# Minibinder replacements against a putative CheY-like protein

The target is a putative CheY-like superfamily protein from Rhodospirillales.

Target sequence: MSSITMPPQNFLETAPLWSGEMSHPRNQPYPAHLLDFSILVVEDCATTNKIIHKLLLADSFSNISSVSSGEEAIELLNGMEILPDIILSDWSMGNVDGLQLLEFVRNMTPHCIFIMVTVQDCPEAIMLAKAHHVDGYIVKPVTRRKLIDEIELTVSRLSIEHD

Starting binder sequence: SDALDDIADVVEIELDFDASEKLNYLEEVKKIYEKQGYKVSLEKKGDDLKLRVYDKNDDLIVLFEFKDGKLYIYEKQ

Modelled complex:
Amino acid sequence: MSSITMPPQNFLETAPLWSGEMSHPRNQPYPAHLLDFSILVVEDCATTNKIIHKLLLADSFSNISSVSSGEEAIELLNGMEILPDIILSDWSMGNVDGLQLLEFVRNMTPHCIFIMVTVQDCPEAIMLAKAHHVDGYIVKPVTRRKLIDEIELTVSRLSIEHD
Amino acid sequence: SDALDDIADVVEIELDFDASEKLNYLEEVKKIYEKQGYKVSLEKKGDDLKLRVYDKNDDLIVLFEFKDGKLYIYEKQ
């Protein structure tokens, strides 16, 4: 394999972190403490964006960035030397939606935790996001418990998969 | 008071929302919960707003309150 992109094989959907193909390595370890994880919030509704950001601050996360579109998220990610540990992204956004952003992120790195935050609660939507290798799923409206529980759950899976 | 004895988590958020932003946010929250099958009441008293969400057993499961320039979210455990 001479390419850094995934070939069209489909088996990688079940084991993205230990696939036999080269992936973009994470260029730093995850922080030792959950609250030091860097979080990128991607939400095009300004009030929802502010509320998610403030909920994270209220629970003492200290490394929070926010953008208002999928396009801004892609531009920011392309310019970063150190990628975020967690992306919290809305699904329904303008030209670049959350599923397209997820696909972009997975082509860039399999190791970023991607949590979809959406009004879509039907099993078909959840299954579609899982087929694109989303790590977590929060149904709006966002509350502290939904947000923190899903972050803790997705981070705990890293420990299990890595071990 | 409002039967919140089972609410385990309270979060307080300082927001710089104007009156229309506060109301628009809670009206959107109301619509989302109603689509999910919950009963929702939105009470407006001056600048104070209170949104209560009830499950099918009429138990209060979450309360959103704008009061004194802050958003409070109370969640049932």

Nothing here is measured; every structure and every effect on binding is a computed prediction.

## 1. V11T/V29N/K44Q

In the starting binder, V11 on strand 1 lies against target L55 and R144, V29 on helix 1 meets target P141, and K44 on strand 2 has no steady partner. Predicted affinity flag: up. This mutant becomes the baseline.

T11 keeps target R144 but leaves L55, N29 stays on P141, and Q44 remains free. Binder D9 loses its salt bridge to target R144, and binder E75 its hydrogen bond to that residue's backbone. The contacts do not explain the gain, and this mutant alone cannot assign the credit.

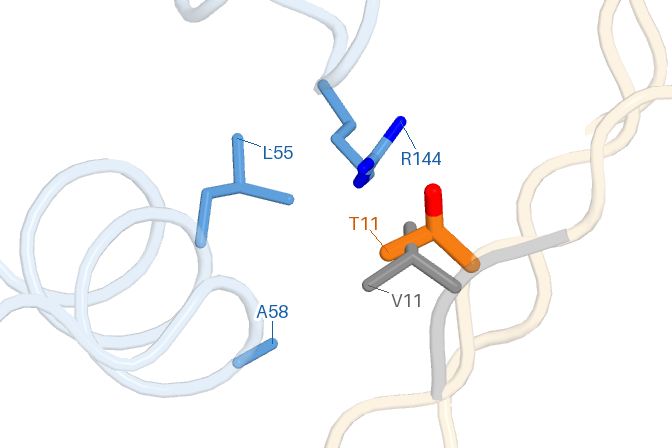
V11T near target L55, A58 and R144, with the old side chain gray, the new one orange and target residues blue. The close-ups each come from a single predicted structure, whose polar contacts are dashed; only those that persist from model to model count as bonds in the text.

## 2. T11E

Binder T11 rests against target R144. In terms of predicted binding, T11E leaves the binder far inferior to the baseline, so T11 stays.

E11 touches target T143 and R144 without forming a salt bridge. The pose shifts, separating binder D9 from target R145 and binder N29 from target P141. Despite the nearby arginine, the site probably suits a short side chain better than a long one.

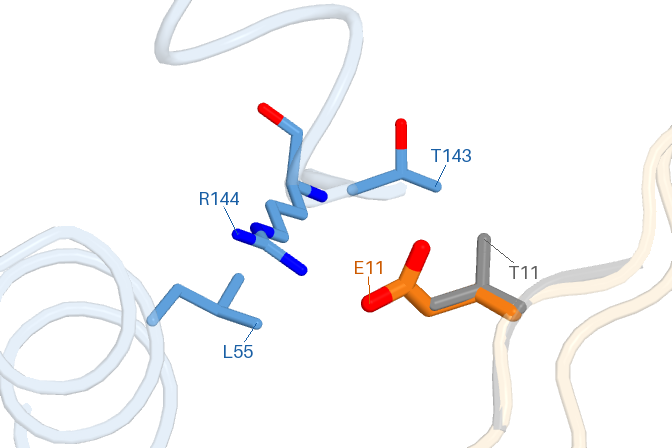
T11E with target L55, T143 and R144, the old binder laid onto the new pose.

## 3. N29D/Q36A/I73R

On binder helix 1, N29 touches target P141 and Q36 hydrogen-bonds to the backbone of target K140. On strand 5, I73 sits against target T143. Think of this mutant as a large predicted downgrade to binding. It is dropped.

The binder cannot be placed reliably, so its new contacts are unknown. Alanine cannot make the glutamine's hydrogen bond, and the new charges may be costly to bury, but these effects cannot be separated.

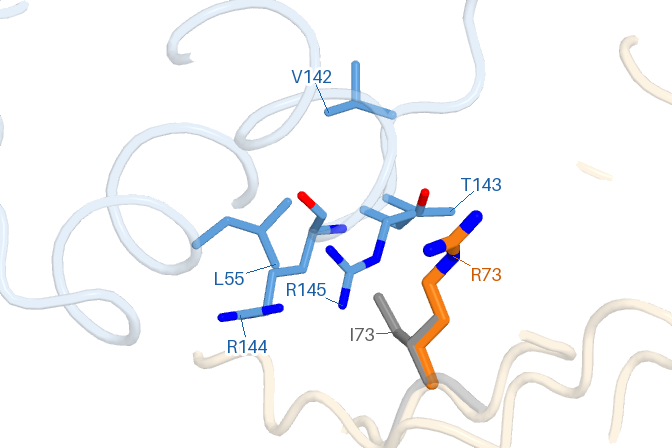
I73R with target L55 and V142 to R145, the mutant laid onto the earlier design's pose.

## 4. F64W

Binder F64, on strand 4, only grazes target T143. On this prediction, F64W would make binding stronger. It joins V11T/V29N/K44Q in the baseline.

W64 packs against both P141 and T143 of the target, and binder L71 now reaches target I51. The larger indole ring likely fills space that phenylalanine leaves open, and proline is a good partner for an aromatic face.

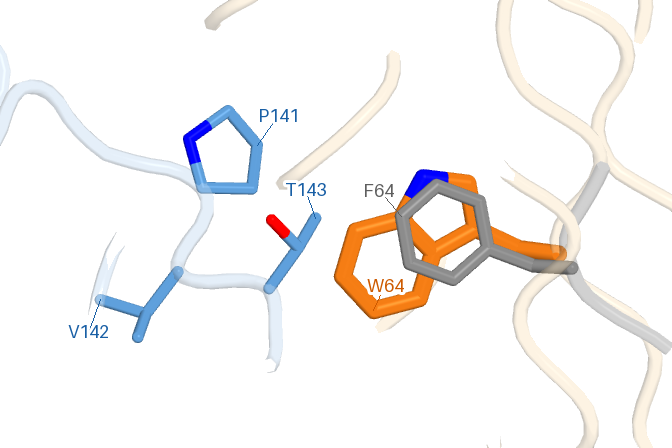
F64W beside target P141, V142 and T143.

## 5. T11Q

On binder strand 1, T11 contacts target R144. Predicted affinity flag for T11Q: sharply down. The baseline keeps threonine.

Q11 gains a hydrogen bond to the backbone of target R144, but binder E75 loses its hydrogen bonds with target R145, and binder L71 leaves target I51. Neutral glutamine fares poorly just as glutamate does, which suggests that length or shape matters more than charge.

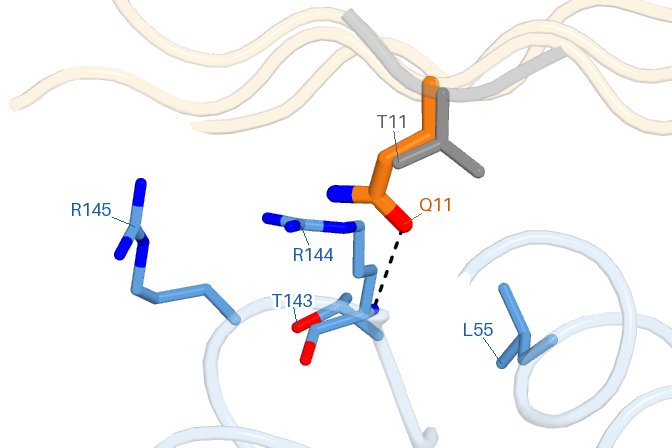
T11Q among target L55, T143, R144 and R145.

## 6. K76E

Binder K76, on strand 5, hydrogen-bonds to target R145 through its own backbone. For binding the target, K76E is predicted to be on par with the baseline, and it is not adopted.

E76 makes the same bond, although neighbouring E75 loses its own backbone bond to target R145. The charge reversal is probably tolerated because this position works through its main chain.

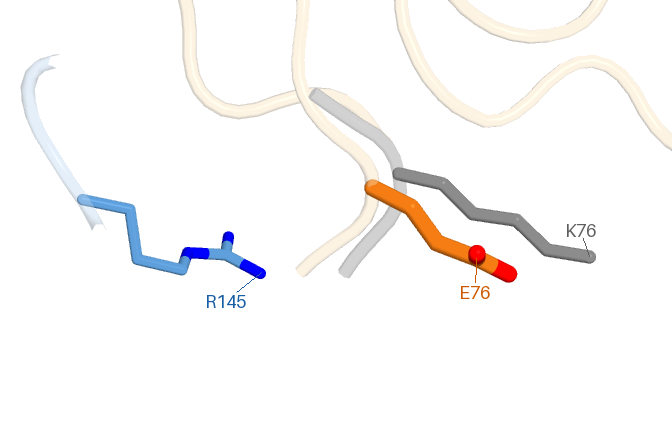
K76E next to target R145.

## 7. F17V/I32L/S41T

Binder loop residue F17 covers target T47, K50 and I51, while I32 on helix 1 meets target V119, K140 and P141. S41, on strand 2, makes no lasting contact. The mutant counts as neutral for predicted binding, and the baseline stands.

V17 only brushes target T47 and K50, L32 keeps the isoleucine's partners, and T41 stays free. Binder I13 moves from target L55 to I51 and binder Y25 picks up target T47, perhaps offsetting the missing ring.

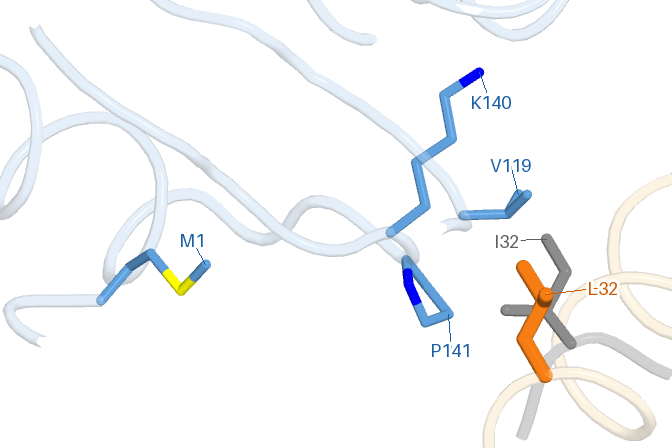
I32L with target M1, V119, K140 and P141.

## 8. I32L

Binder I32, which faces target loop residues V119, K140 and P141, is now replaced alone. As modelled, binding would be no different, so I32 is retained.

L32 reaches the same residues, while binder L71 slips off target I51. This patch seems to accept either branching pattern in a hydrophobic side chain of this size.

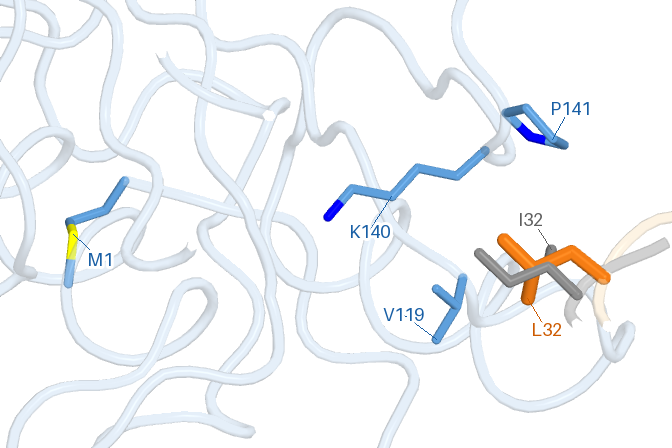
I32L facing target M1, V119, K140 and P141.

## 9. S20Q/I32L/I73L

Binder S20, on helix 1, has no steady partner. Binder I32 touches target V119, K140 and P141, and binder I73 touches target T143. Predicted affinity flag: flat. Nothing is carried forward.

Both leucines keep the old contacts, and Q20 finds none. Binder W64 loses target P141 and binder L71 loses target I51, so the interface apparently absorbs some repacking.

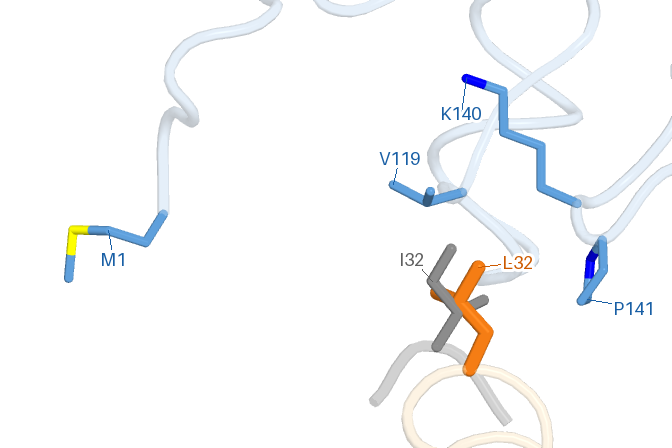
I32L near target M1, V119, K140 and P141.

## 10. A19L/K39T/Q77N

Binder A19 on helix 1 and K39 on strand 2 do not steadily engage the target, and terminal Q77 just skims target R145. The mutant is expected to bind about as well as the baseline, which is unchanged.

N77 forms a hydrogen bond to target R145, while L19 and T39 remain unengaged. A bond at the chain end may add little because water competes for the same groups.

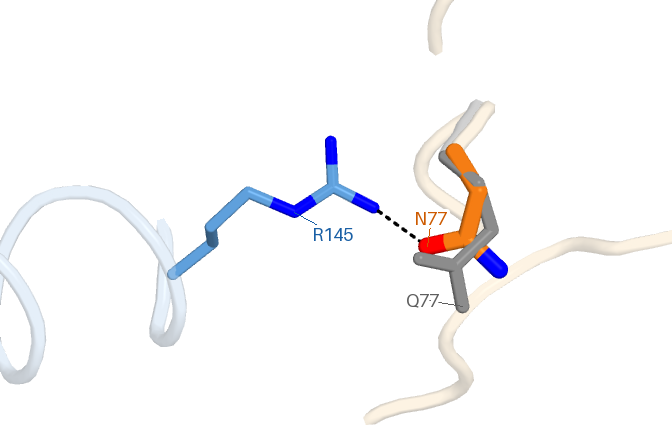
Q77N beside target R145.

## 11. L15V/L60Q/Q77N

All three are binder loop positions: L15 leans on target I51, L60 has no steady contact, and Q77 grazes target R145. Think of the combination as neutral for computed binding. It is not kept.

V15 hardly reaches target I51, Q60 stays free, and N77 again hydrogen-bonds to target R145. The new bond could balance the thinner packing, or both effects could be small.

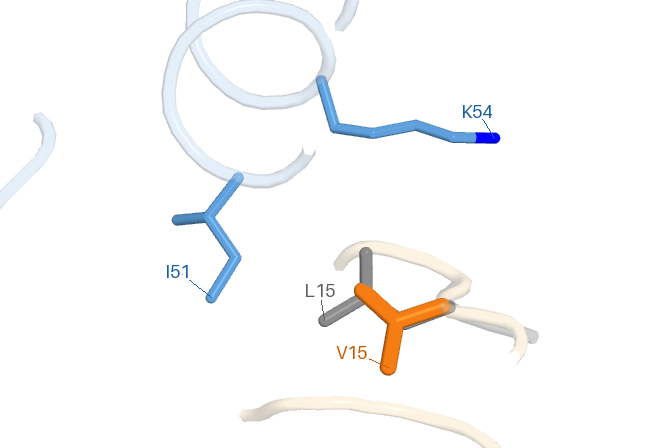
L15V with target I51 and K54.

## 12. L15V

Binder L15, in contact with target I51, is shortened on its own. On this prediction, L15V would leave binding much the same, and the baseline keeps leucine.

V15 again draws back from target I51, but binder I13 moves onto it and may compensate. Valine is thus tolerated without help from N77.

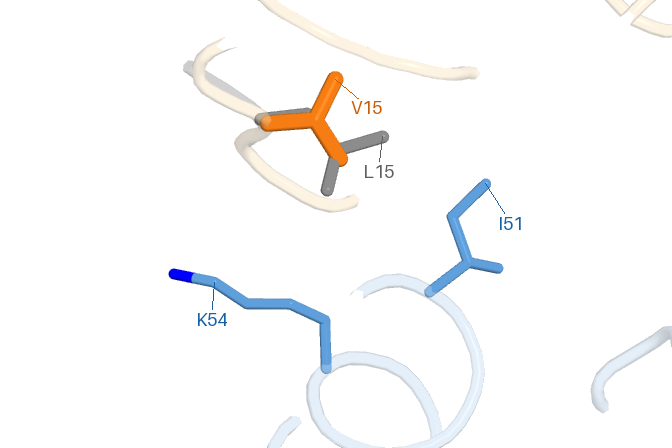
L15V opposite target I51 and K54.

## 13. Q77I

Q77, the binder's last residue, makes only glancing contact with target R145. Predicted affinity flag for Q77I: flat. Q77 stays.

I77 is equally marginal, and binder E75 loses its backbone bond to target R145. With glutamine, asparagine and isoleucine all tolerated, this side chain probably contributes little.

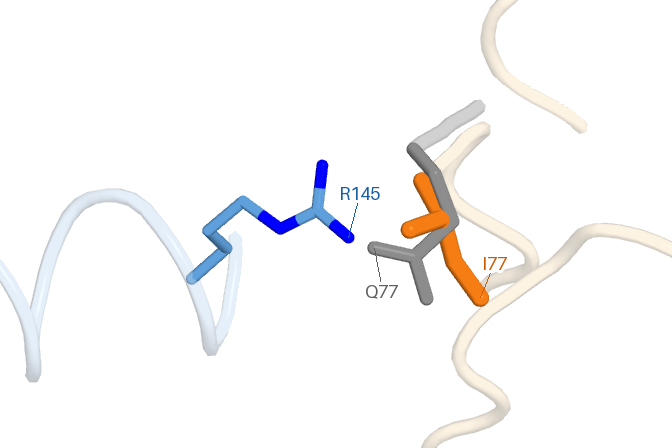
Q77I near target R145.

## 14. N29V

Binder N29 sits against target P141, and this replacement restores the starting residue. In predicted binding, N29V is inferior to the baseline, so N29 remains.

V29 still touches target P141. Elsewhere, binder E21 leaves target T47, binder L71 leaves target I51, and binder E75 loses its backbone bond to target R145. Asparagine is favored in this background, possibly through the way it seats helix 1, though the local contact does not show why.

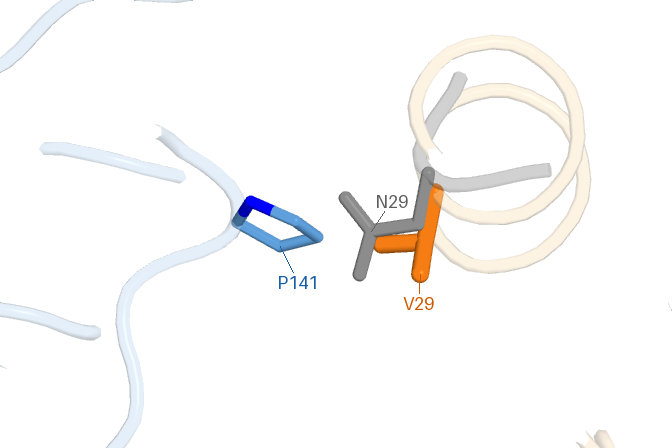
N29V against target P141.

## 15. N29V/L71H/Q77V

Binder N29 meets target P141, L71 on strand 5 meets target I51, and Q77 skims target R145. This mutant amounts to a large downgrade in predicted binding and is discarded.

V29 and V77 contact the target much as their predecessors do, but H71 has no steady partner. Binder E21 again leaves target T47. A polar ring may be a poor match for target I51 and add to the cost of N29V, but L71H is not tested alone, and other mutants lose that contact without penalty.

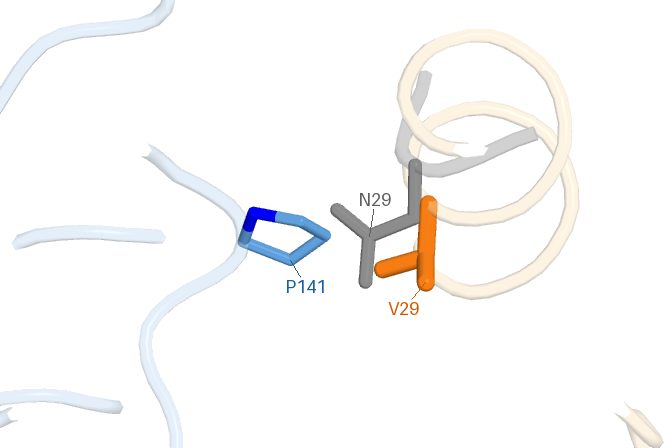
N29V with target P141.

## 16. I13H/E14P/I32V

On binder strand 1, I13 lies against target K54 and L55, and E14 brushes target K54. Binder I32 covers target V119, K140 and P141. As modelled, these replacements would make binding much weaker. None is kept.

H13 and P14 lose steady contact, and V32 no longer reaches target V119. The pose shifts, pulling binder L15 and F17 off target I51. Proline may distort the strand, since it lacks a backbone NH, and histidine may suit target L55 poorly. The individual shares are unresolved.

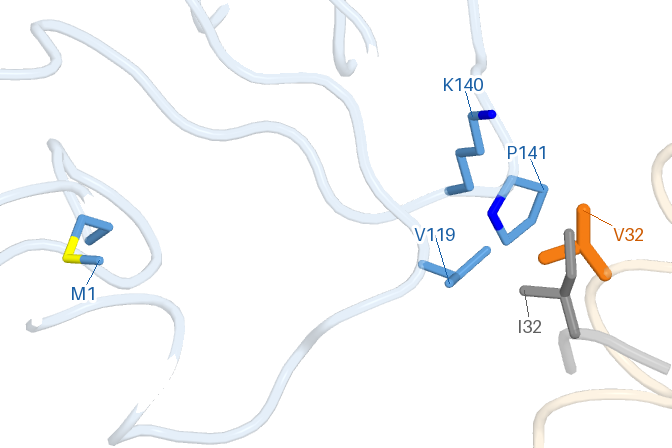
I32V with target M1, V119, K140 and P141.

## 17. Q36E/N57D/E75I

Binder Q36 bonds to the backbone of target K140, and loop residue N57 has no steady partner. On strand 5, E75 both packs against and hydrogen-bonds with target T143 and R145. Predicted affinity flag: sharply down. The baseline holds.

In a shifted pose, I75 touches target P141 and T143 without hydrogen bonds, E36 turns to target V119 and Q120, and D57 stays free. Binder D9 loses its salt bridge to target R145. Removing the glutamate's polar anchor is a plausible cause, though Q36E may contribute.

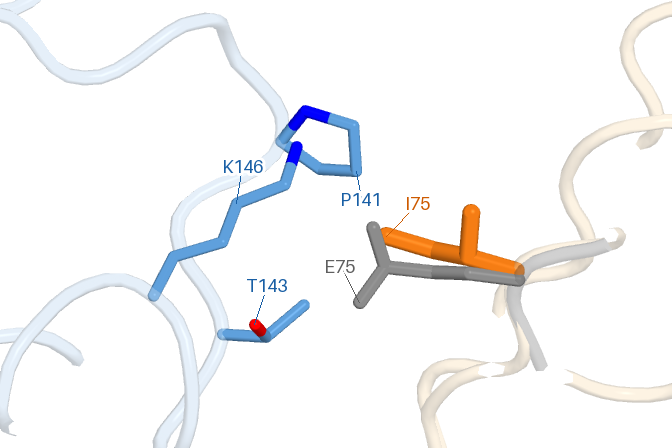
E75I with target P141, T143 and K146, the old binder laid onto the new pose.

## 18. E75K

The side chain of binder E75 hydrogen-bonds to target T143 and the backbone of target R145. E75K is predicted to bind far less well than the baseline and is rejected.

K75 merely grazes target K146. Target R145 also loses its salt bridge with binder D9 and its bond to the backbone of binder K76. Lysine's charged amine cannot accept hydrogen bonds as a carboxylate does, and this basic stretch of the target likely repels it.

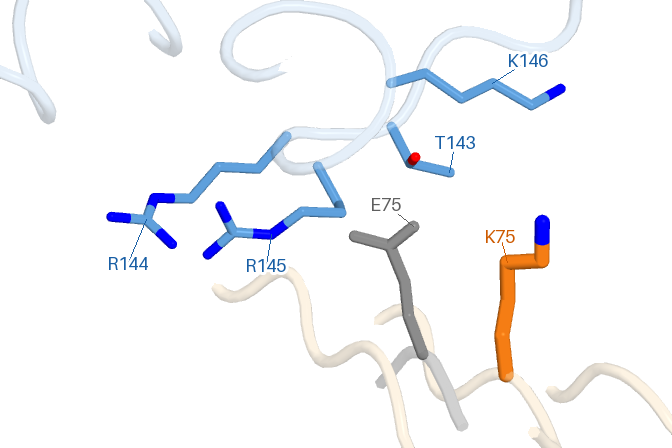
E75K among target T143, R144, R145 and K146.

## 19. F17Y/I32V/E75D

Binder F17 covers target T47, K50 and I51, binder I32 meets target V119, K140 and P141, and binder E75 bonds to target T143 and R145. Think of this mutant as a predicted downgrade to binding. It is not adopted.

Y17 loses target I51 and V32 loses target K140. D75 still hydrogen-bonds to target T143 but no longer to R145, and binder D9 switches its salt bridge from target R145 to R144. Aspartate may be too short to complete the network, although the other replacements could share the cost.

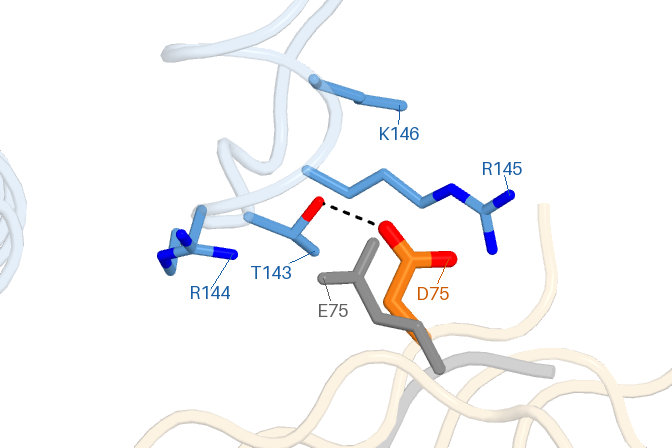
E75D among target T143, R144, R145 and K146.

## The final design and what the target wants

The best design is mutant 4, carrying V11T/V29N/K44Q/F64W. It is predicted to bind far better than the start, with a confidently modelled interface.

Final binder sequence: SDALDDIADVTEIELDFDASEKLNYLEENKKIYEKQGYKVSLEQKGDDLKLRVYDKNDDLIVLWEFKDGKLYIYEKQ

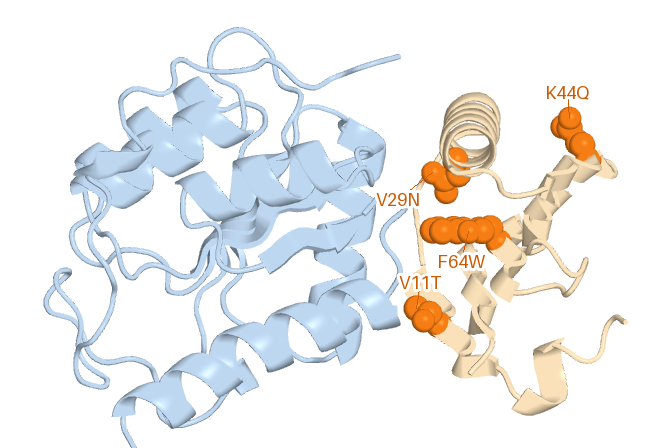
The final complex, with the target pale blue, the binder pale orange and side chains that differ from the start as orange spheres.

Around target T143, R144 and R145, the predictions favor glutamate at binder position 75, apparently for both its reach and its ability to accept hydrogen bonds. The binder's D9 salt bridge and K76 backbone support it. Position 11 does much better with compact threonine than with glutamate or glutamine.

Along the target loop around P141, they favor tryptophan over phenylalanine at binder position 64 and asparagine over valine at 29, each backed by a single replacement. Isoleucine or leucine serves at binder positions 32 and 73, while Q36 supplies a hydrogen bond to the target backbone.

The target helix from T47 to L55 is covered mainly by hydrophobic and aromatic binder residues: I13, L15, F17, Y25 and L71. Valine is tolerated at 15 and, in combination, at 17. Changes at 76 and 77 bring no predicted gain, even with an added hydrogen bond.

The predictions argue most clearly against lysine at binder position 75 and long polar side chains at 11. They also disfavor mutants containing I13H/E14P, N29D/Q36A/I73R, L71H, Q36E/E75I or E75D, though that evidence comes only from combined replacements.